A loop phenylalanine stands out on this Rieske domain-containing protein from Chloroflexota: the starting nanobody surrounds it with side chains from CDR1, CDR3 and the framework. All structures and outcomes here are computed, a model's assessment of the interface rather than measurements. Numbering runs sequentially along each chain, with no antibody scheme.

Target: MKNPTNEFELISFEELKRRKVATFEFRSPSFGLHDIAVFWDGTNVYALENACPHLFGALSDGIVRSGEVSCPLHGAMFDLATGKCTDSYTIDTTSYGIEVREGMVWVSAPEESRA

Starting nanobody: EVQLVESGGGLVQPGRSLTLSCAASGFTYEILSSGWYRQAPGKQRELVAAIEGDETYYADSVKGRFTISRDNAKNSIYLQMNSLRPEDTALYYCARLLRVSPHRTRIVWGQGTQVTVSS

The predicted pose of the binder on its target:
């Protein structure tokens, strides 16, 4: 059967471009509450779990540079597209599927692929 | 499956103290970081305090008043909240960040315990 609650409309693309970074909470059937950071880097939109694996540092407060974001607490670097920790400071975090449709930013909640 | 059970919330007068507790059970994944979040009506959920090993973090709004601690033998974390103010009123959630695979994390959330600071 289809999963009609797996995609979530977040914010208009124009507003995201003004903010550059915004956070959102939503619930999915498989994983409950998600708290994500959404980034506009001037070219692409990205979405990551907002809480850095190290001490829950908010990636939304981090510095975005060259396709990566730094955790504000101790500087762990994460690839915006994949969630990989690129400097091996901590483990990888979760990236979310994200796209712009009809002027709105949409996120896809992870499903079985998180196992 | 890890389950988190919070306790210790309640109604208190300004200036008083509360201790929140969070016990984890159903231990199947490595716990990396643990913390407390809170959410007041109409506001976004915010991180209040976190602990990993000997390192701690506190939001500016609670520094000096709140203390997070951990008891590994009881698989529990605590939040000591002193000098409570009305703006601390919120639903407080325990959170644990788990390593669910070599490449993925997951946050497990408790149900929340209400703290109300009011005359």
């Amino acid at each position: 059967m289809k999963n009609p609650t797996n995609e979530f409309e977040l914010i208009s693309f124009e507003e995201l471009k003004r903010r550059k970074v915004a956070t959102f909470e939503f619930r999915s059937p498989s994983f409950g509450l998600h708290d994500i950071a959404v980034f506009w880097d001037g070219t692409n939109v990205y979405a990551l779990e907002n809480a850095c694996p190290h001490l829950f540092g908010a990636l939304s407060d981090g510095i975005v540079r060259s396709g990566e974001v730094s955790c504000p607490l101790h500087g762990a670097m994460f690839d915006l597209a994949t969630g990989k920790c690129t400097d091996s400071y901590t483990i990888d975090t979760t990236s979310y599927g994200i796209e712009v449709r009809e002027g709105m930013v949409w996120v896809s909640a992870p499903e079985e692929s998180r196992a | 499956e890890v389950q988190l059970v919070e306790s210790g919330g309640g109604l208190v007068q300004p200036g008083r103290s509360l201790t929140l507790s969070c016990a984890a059970s159903g231990f199947t994944y490595e716990i990396l970081s643990s913390g407390w979040y809170r959410q007041a009506p109409g506001k976004q959920r915010e991180l209040v305090a976190a602990i990993e090993g000997d390192e701690t973090y506190y939001a500016d709004s609670v520094k000096g008043r709140f203390t997070i601690s951990r008891d590994n033998a009881k698989n529990s974390i605590y939040l000591q909240m002193n000098s409570l103010r009305p703006e601390d009123t919120a639903l407080y959630y325990c959170a644990r960040l788990l390593r669910v695979s070599p490449h993925r994390t997951r946050i497990v959330w408790g149900q929340g315990t209400q703290v109300t600071v009011s005359s």

That phenylalanine is target F56, met by binder S33, Y37, L47, A95, L97 and I107. CDR2 covers neighbouring target H54 and L55, while CDR3 reaches target F31, E49, I91 and T94. Each design adds binder substitutions to the working design, the best so far.

My guess from the predictions is that E55R/R99N weakens binding. Binder E55 hydrogen-bonds to target H54 and H74, whereas arginine keeps only the H54 bond, perhaps because histidines pair better with an acid. The shorter N99 also nearly loses target I91, so either substitution could be responsible.

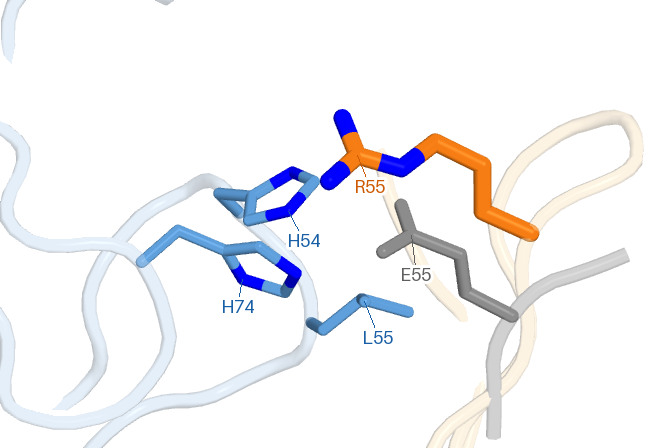
E55R beside target H54, L55 and H74, with the old side chain gray, the new one orange and the target blue. Only one of the repeated predictions is pictured each time, with dashes for its possible hydrogen bonds; the text goes by what most predictions agree on, which may be fewer bonds.

Given R104Y/R106L, the model would expect essentially unaltered binding. Binder position 104 trades target S113 for T94 and P110, and leucine at 106 rests on target F31 as arginine did. The contacts shift with no evident gain, and the starting nanobody remains the working design.

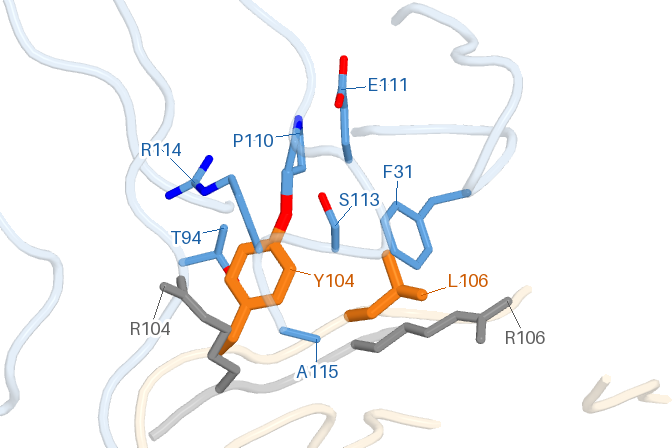
R104Y/R106L near target F31, T94, P110 and S113.

Per the model, L97G/V100I probably enhances recognition of the target greatly. Binder L97 lay against target P53 and F56; glycine only grazes F56, and neither residue at 100 makes a lasting contact. Binder T105, however, gains a main-chain hydrogen bond with target D92. Removing bulk may let CDR3 settle better, although the two substitutions are not separated. Both enter the working design.

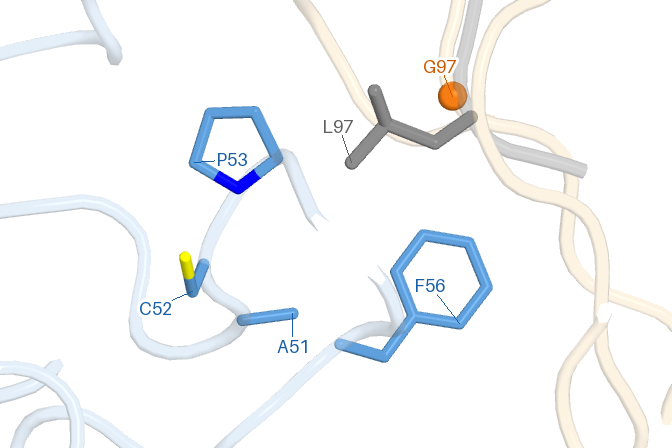
L97G beside target A51, C52, P53 and F56.

After S33Y/R106L, modelled binding moves sharply downward from the working design. Binder S33 hydrogen-bonds to the backbone of target P53 and L55; tyrosine gives up those bonds and leans on target P53, F56 and I91. L106 retains target F31 and was tolerated earlier, so losing the small hydroxyl side chain is the likelier cause.

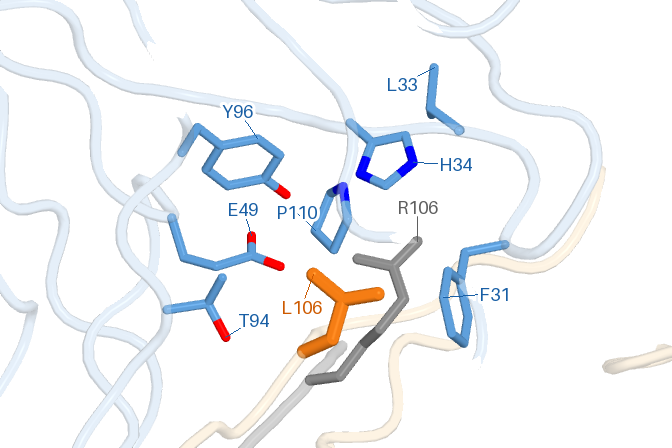
R106L among target F31, H34 and T94.

Against the working design, R96I/R104M is predicted to leave binding about the same. Binder position 96 only brushes target F56 either way. Methionine at 104 turns glancing contacts into firmer ones with target F31, T94 and P110, while target D92 exchanges its bond to binder T105 for one to H103. Neither substitution is kept.

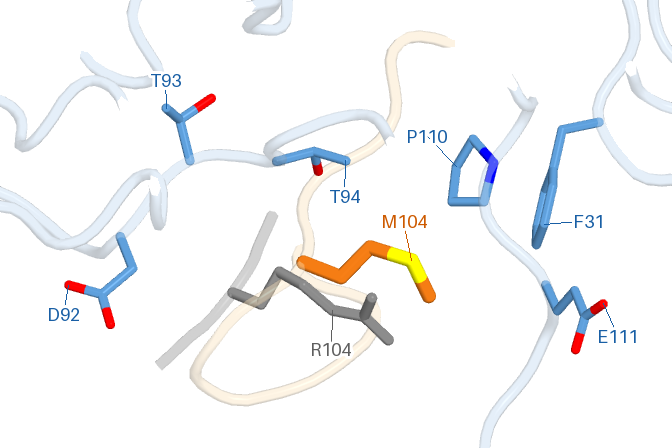
R104M near target F31, T94 and P110.

If the binder is given T105H/I107V, it is expected to bind the target better. Histidine keeps threonine's contacts with target P53, I91 and T94, loses the main-chain bond with D92, and adds a hydrogen bond to target E49. A ring that both packs and donates to a carboxylate plausibly suits this spot. The smaller V107 keeps its backbone bond to target E49 but withdraws from F56. The pair is carried forward.

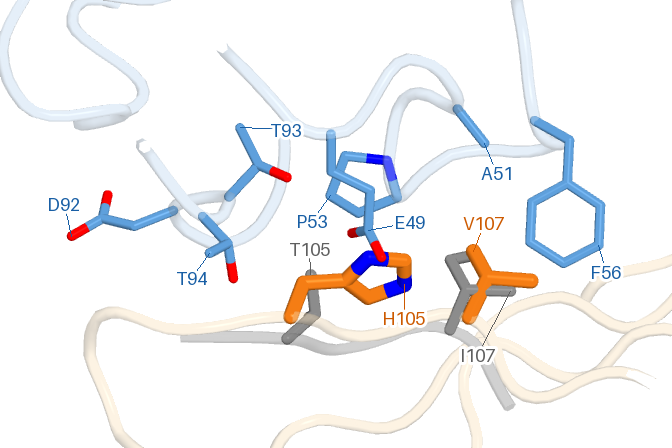
T105H/I107V beside target E49, P53, F56 and T94.

My reading of the model is that G97L/H105K weakens binding severely. Leucine returns to target P53 and F56, and the bonds from binder positions 105 and 107 to target E49 both disappear. Bulk at 97 may lift CDR3 off that glutamate, though the lysine could contribute too.

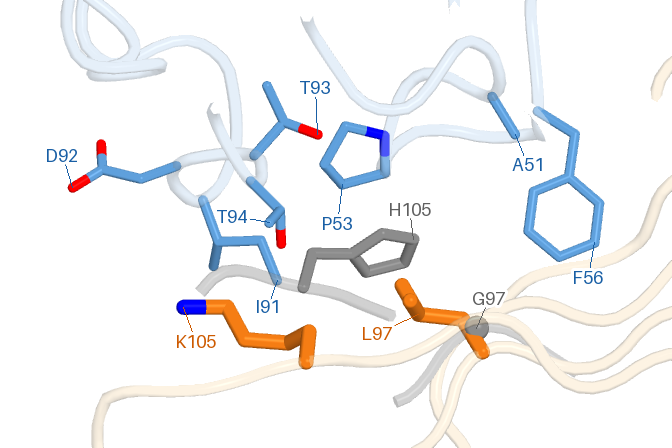
G97L/H105K near target P53, F56, I91 and T94.

Given Y57D/R104P, the model would expect little change in binding. Aspartate largely gives up the contact of binder Y57 with target L73. Proline loses the salt bridge that R104 now makes with target E112, but lies along target D92, T93 and T94. Gains and losses may cancel, and the working design stands.

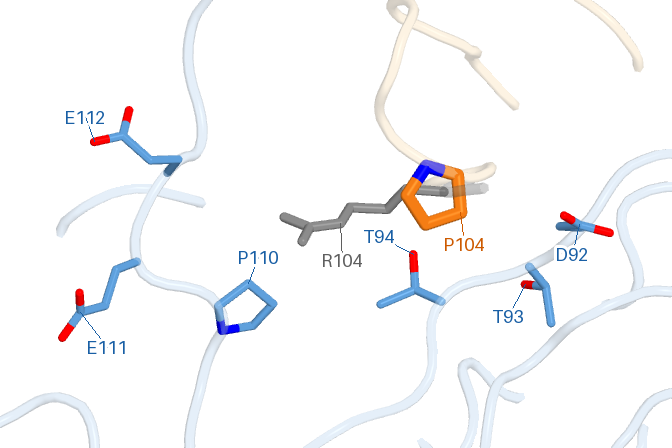
R104P alongside target D92, T93, T94 and E112.

Per the model, S33F/H105R probably impairs recognition badly. The complex cannot be placed reliably, so there are no new contacts to interpret. Phenylalanine cannot supply the side-chain hydrogen bonds of binder S33, which echoes the tyrosine result, but replacing H105 may also matter.

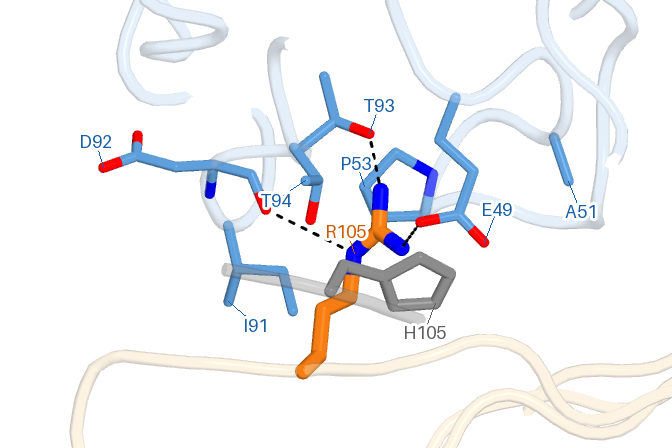
H105R with target E49, P53, I91 and T94.

Predicted binding after G97I/P102H moves far downward. Isoleucine presses on target P53 and F56, and binder H105 and V107 lose their bonds to target E49. Position 102 loses only a faint contact with target D92. Since H105 is retained this time, the case grows that a large side chain at 97 displaces CDR3.

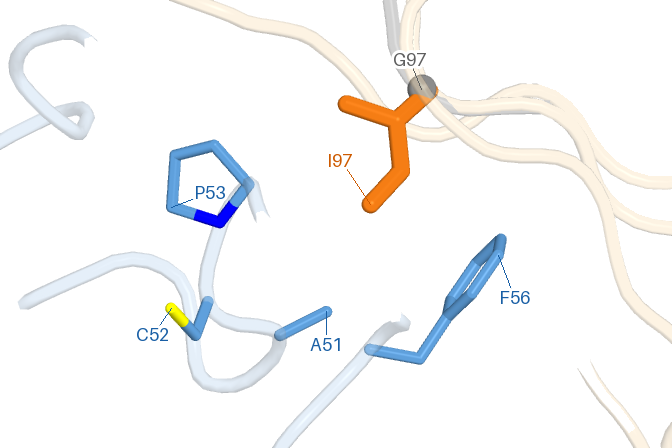
G97I beside target A51, C52, P53 and F56.

Against the working design, E52F/H105K is predicted to make a much poorer binder. Phenylalanine adds target H54 to the existing L55 contact, and lysine forms a salt bridge with target E49 in place of histidine's hydrogen bond. These apparent gains do not explain the result. Losses elsewhere might, notably the bond from binder S33 to the backbone of target L55.

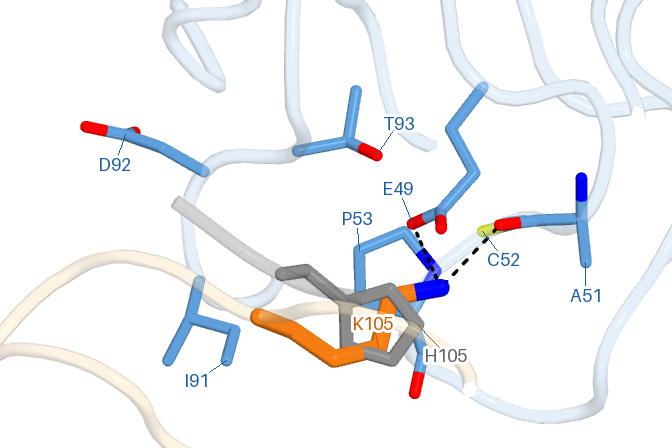
H105K near target E49, A51, P53 and D92.

With I51K/P102K, the nanobody is expected to bind much as before. Binder position 51 only skims target L55, and 102 only skims target D92, before and after. Both lysines seem too peripheral to matter in this pose, and neither is kept.

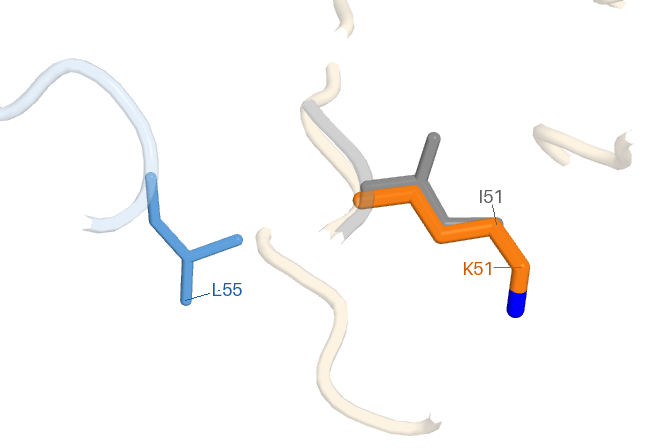
I51K beside target L55.

My guess, following the model, is that R104P/R106K strengthens binding. Proline again exchanges the salt bridge to target E112 for a fit along D92 to T94. Lysine keeps arginine's contact with target F31, adds H34 and hydrogen-bonds to the backbone of target L33. Binder I100 and P102 also settle onto target F31, suggesting a reorganised loop tip. R104P brought no net gain alongside Y57D, so the lysine or the combination may be needed. Both join the working design.

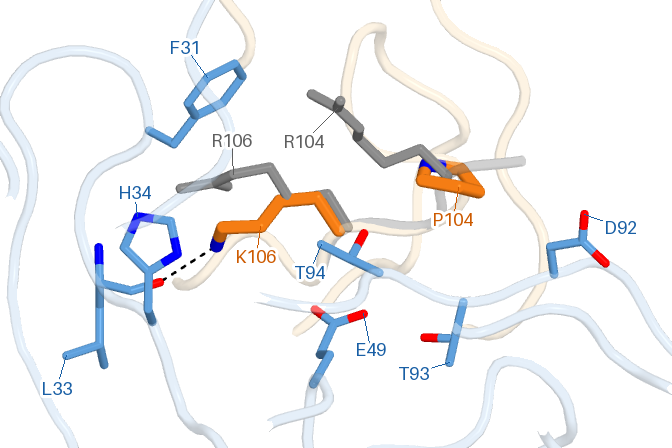
R104P/R106K among target F31, L33, H34, D92 and T94.

Given P102H/K106D, the model would expect diminished binding. Binder P102 now nestles against target F31 and P110 to E112, whereas histidine finds no stable partner. Aspartate abandons the lysine's contacts and pairs with target R114, but also sits near target E49, where like charges probably repel.

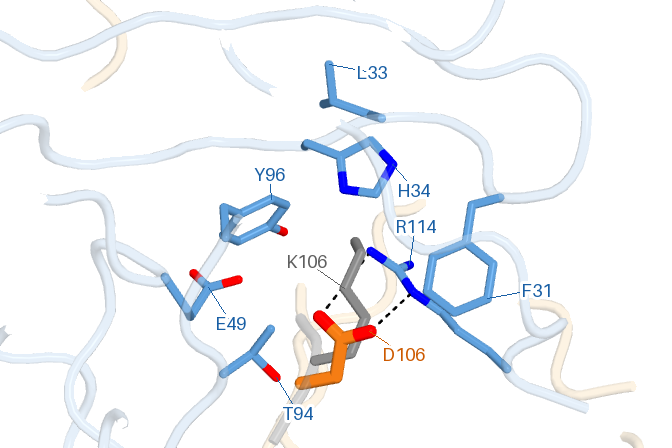
K106D near target F31, H34, E49 and R114.

Per the model, G35F/A95M probably impairs recognition severely. No trustworthy pose emerges, so the explanation is tentative. Binder G35 lies at the edge of target F56 and A95 sits against it; enlarging both may fill the space that the ring needs.

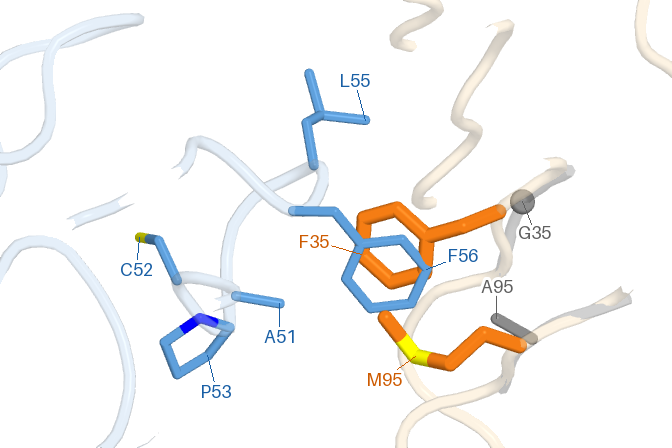
G35F/A95M laid onto the earlier design's pose, near target P53, L55 and F56.

After H103S/K106I, computed binding moves downward. Binder H103 touches target F31 and hydrogen-bonds to T94 and the P110 backbone, none of which serine maintains. Isoleucine keeps target F31 but loses H34 and the bond to L33. Both substitutions remove polar contacts, and either could account for the decline.

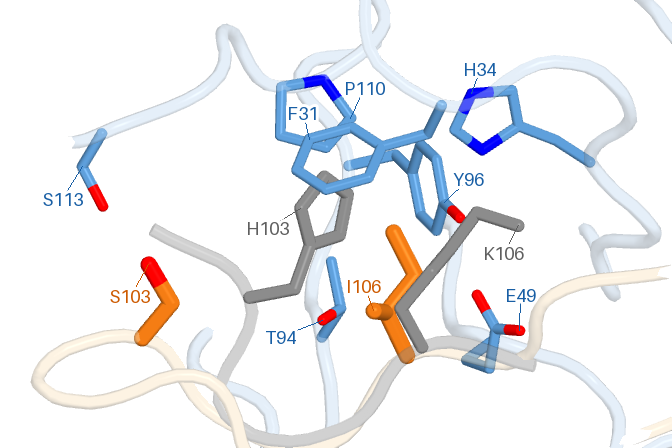
H103S/K106I near target F31, H34, T94 and P110.

Against the working design, Y57L/P102E is predicted to give a poorer binder. Leucine holds target L73 but loses tyrosine's contact with L55. Glutamate loses all of proline's contacts, perhaps repelled by target E111 and E112, and binder I100 and H103 leave target F31. As with histidine at 102, the loop tip appears to loosen without its proline.

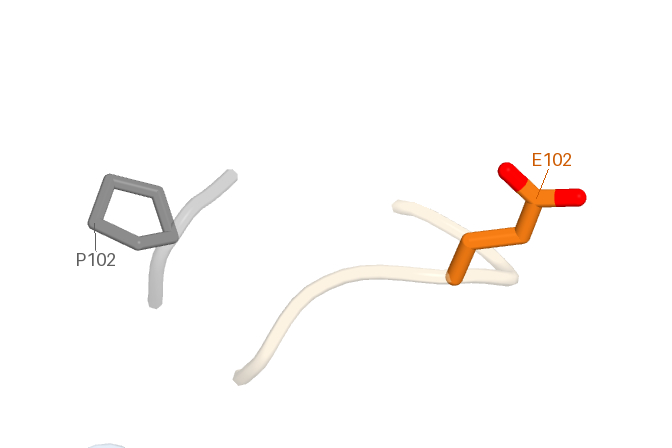
P102E, with the old binder laid onto the new pose and no target residue close enough to draw.

If the binder is given H103G/H105A, it is expected to bind worse. Glycine forfeits the contacts with target F31, T94 and P110. Alanine still meets target P53 and I91 but cannot form histidine's bond to E49. A new salt bridge from binder K106 to target E49 apparently does not compensate.

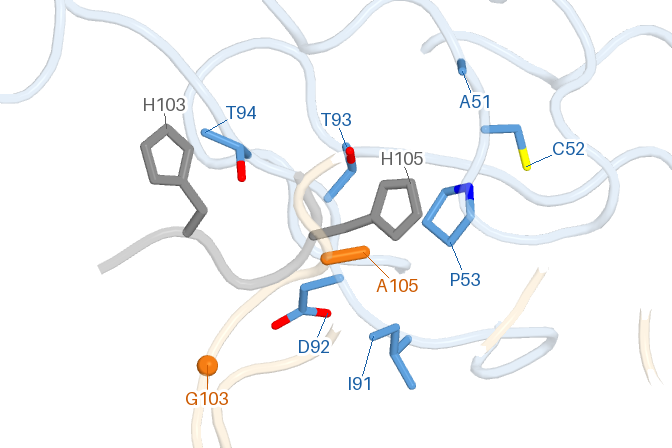
H103G/H105A near target P53, I91, D92 and T94.

My expectation from the model is that H103G/V107I weakens binding. Isoleucine meets target E49 and F56 just as valine does in the working design. Glycine again loses the histidine's contacts, and binder I100 and P102 come away from target F31, making position 103 the likelier cause.

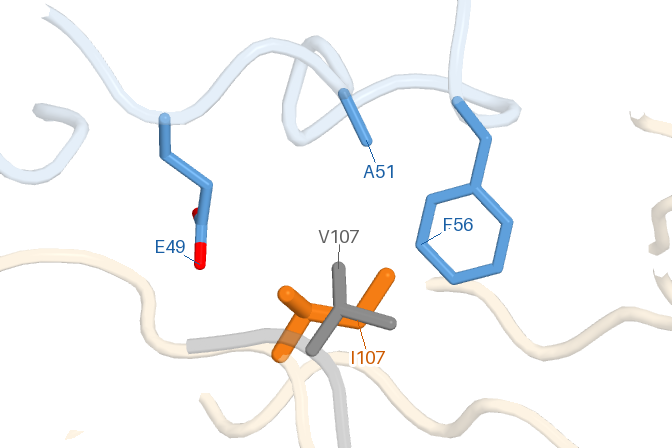
V107I beside target E49, A51 and F56.

The best design overall carries L97G/V100I/R104P/T105H/R106K/I107V. It is predicted to bind far better than the start, with a confidently modelled interface.

Final nanobody: EVQLVESGGGLVQPGRSLTLSCAASGFTYEILSSGWYRQAPGKQRELVAAIEGDETYYADSVKGRFTISRDNAKNSIYLQMNSLRPEDTALYYCARGLRISPHPHKVVWGQGTQVTVSS

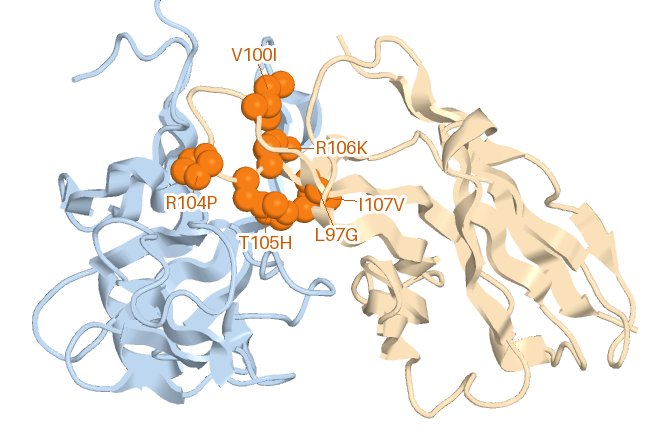
The final complex, with the target pale blue, the binder pale orange and side chains that differ from the start as orange spheres.

The predictions favor a binder that encloses target F56 without crowding it. Binder Y37, L47 and A95 line that space, serine at 33 bonds to the adjacent target backbone, and glycine at 97 appears to let CDR3 reach target E49. There, the favored arrangement is histidine at 105 with a backbone bond from a compact aliphatic residue at 107. In CDR2, the best design retains E55 at target H54 and Y57 over target L55 and L73.

Around target F31, T94 and P110, the predictions favor a proline, histidine, proline tip at binder positions 102 to 104, with lysine at 106 reaching the backbone of target L33. Because substitutions came in pairs, these individual preferences remain inferences. The predictions argue against aromatics at binder position 33, bulk at 97 or at 35 and 95 together, replacing either CDR3 histidine, and acidic side chains at 102 or 106 near the target's glutamates.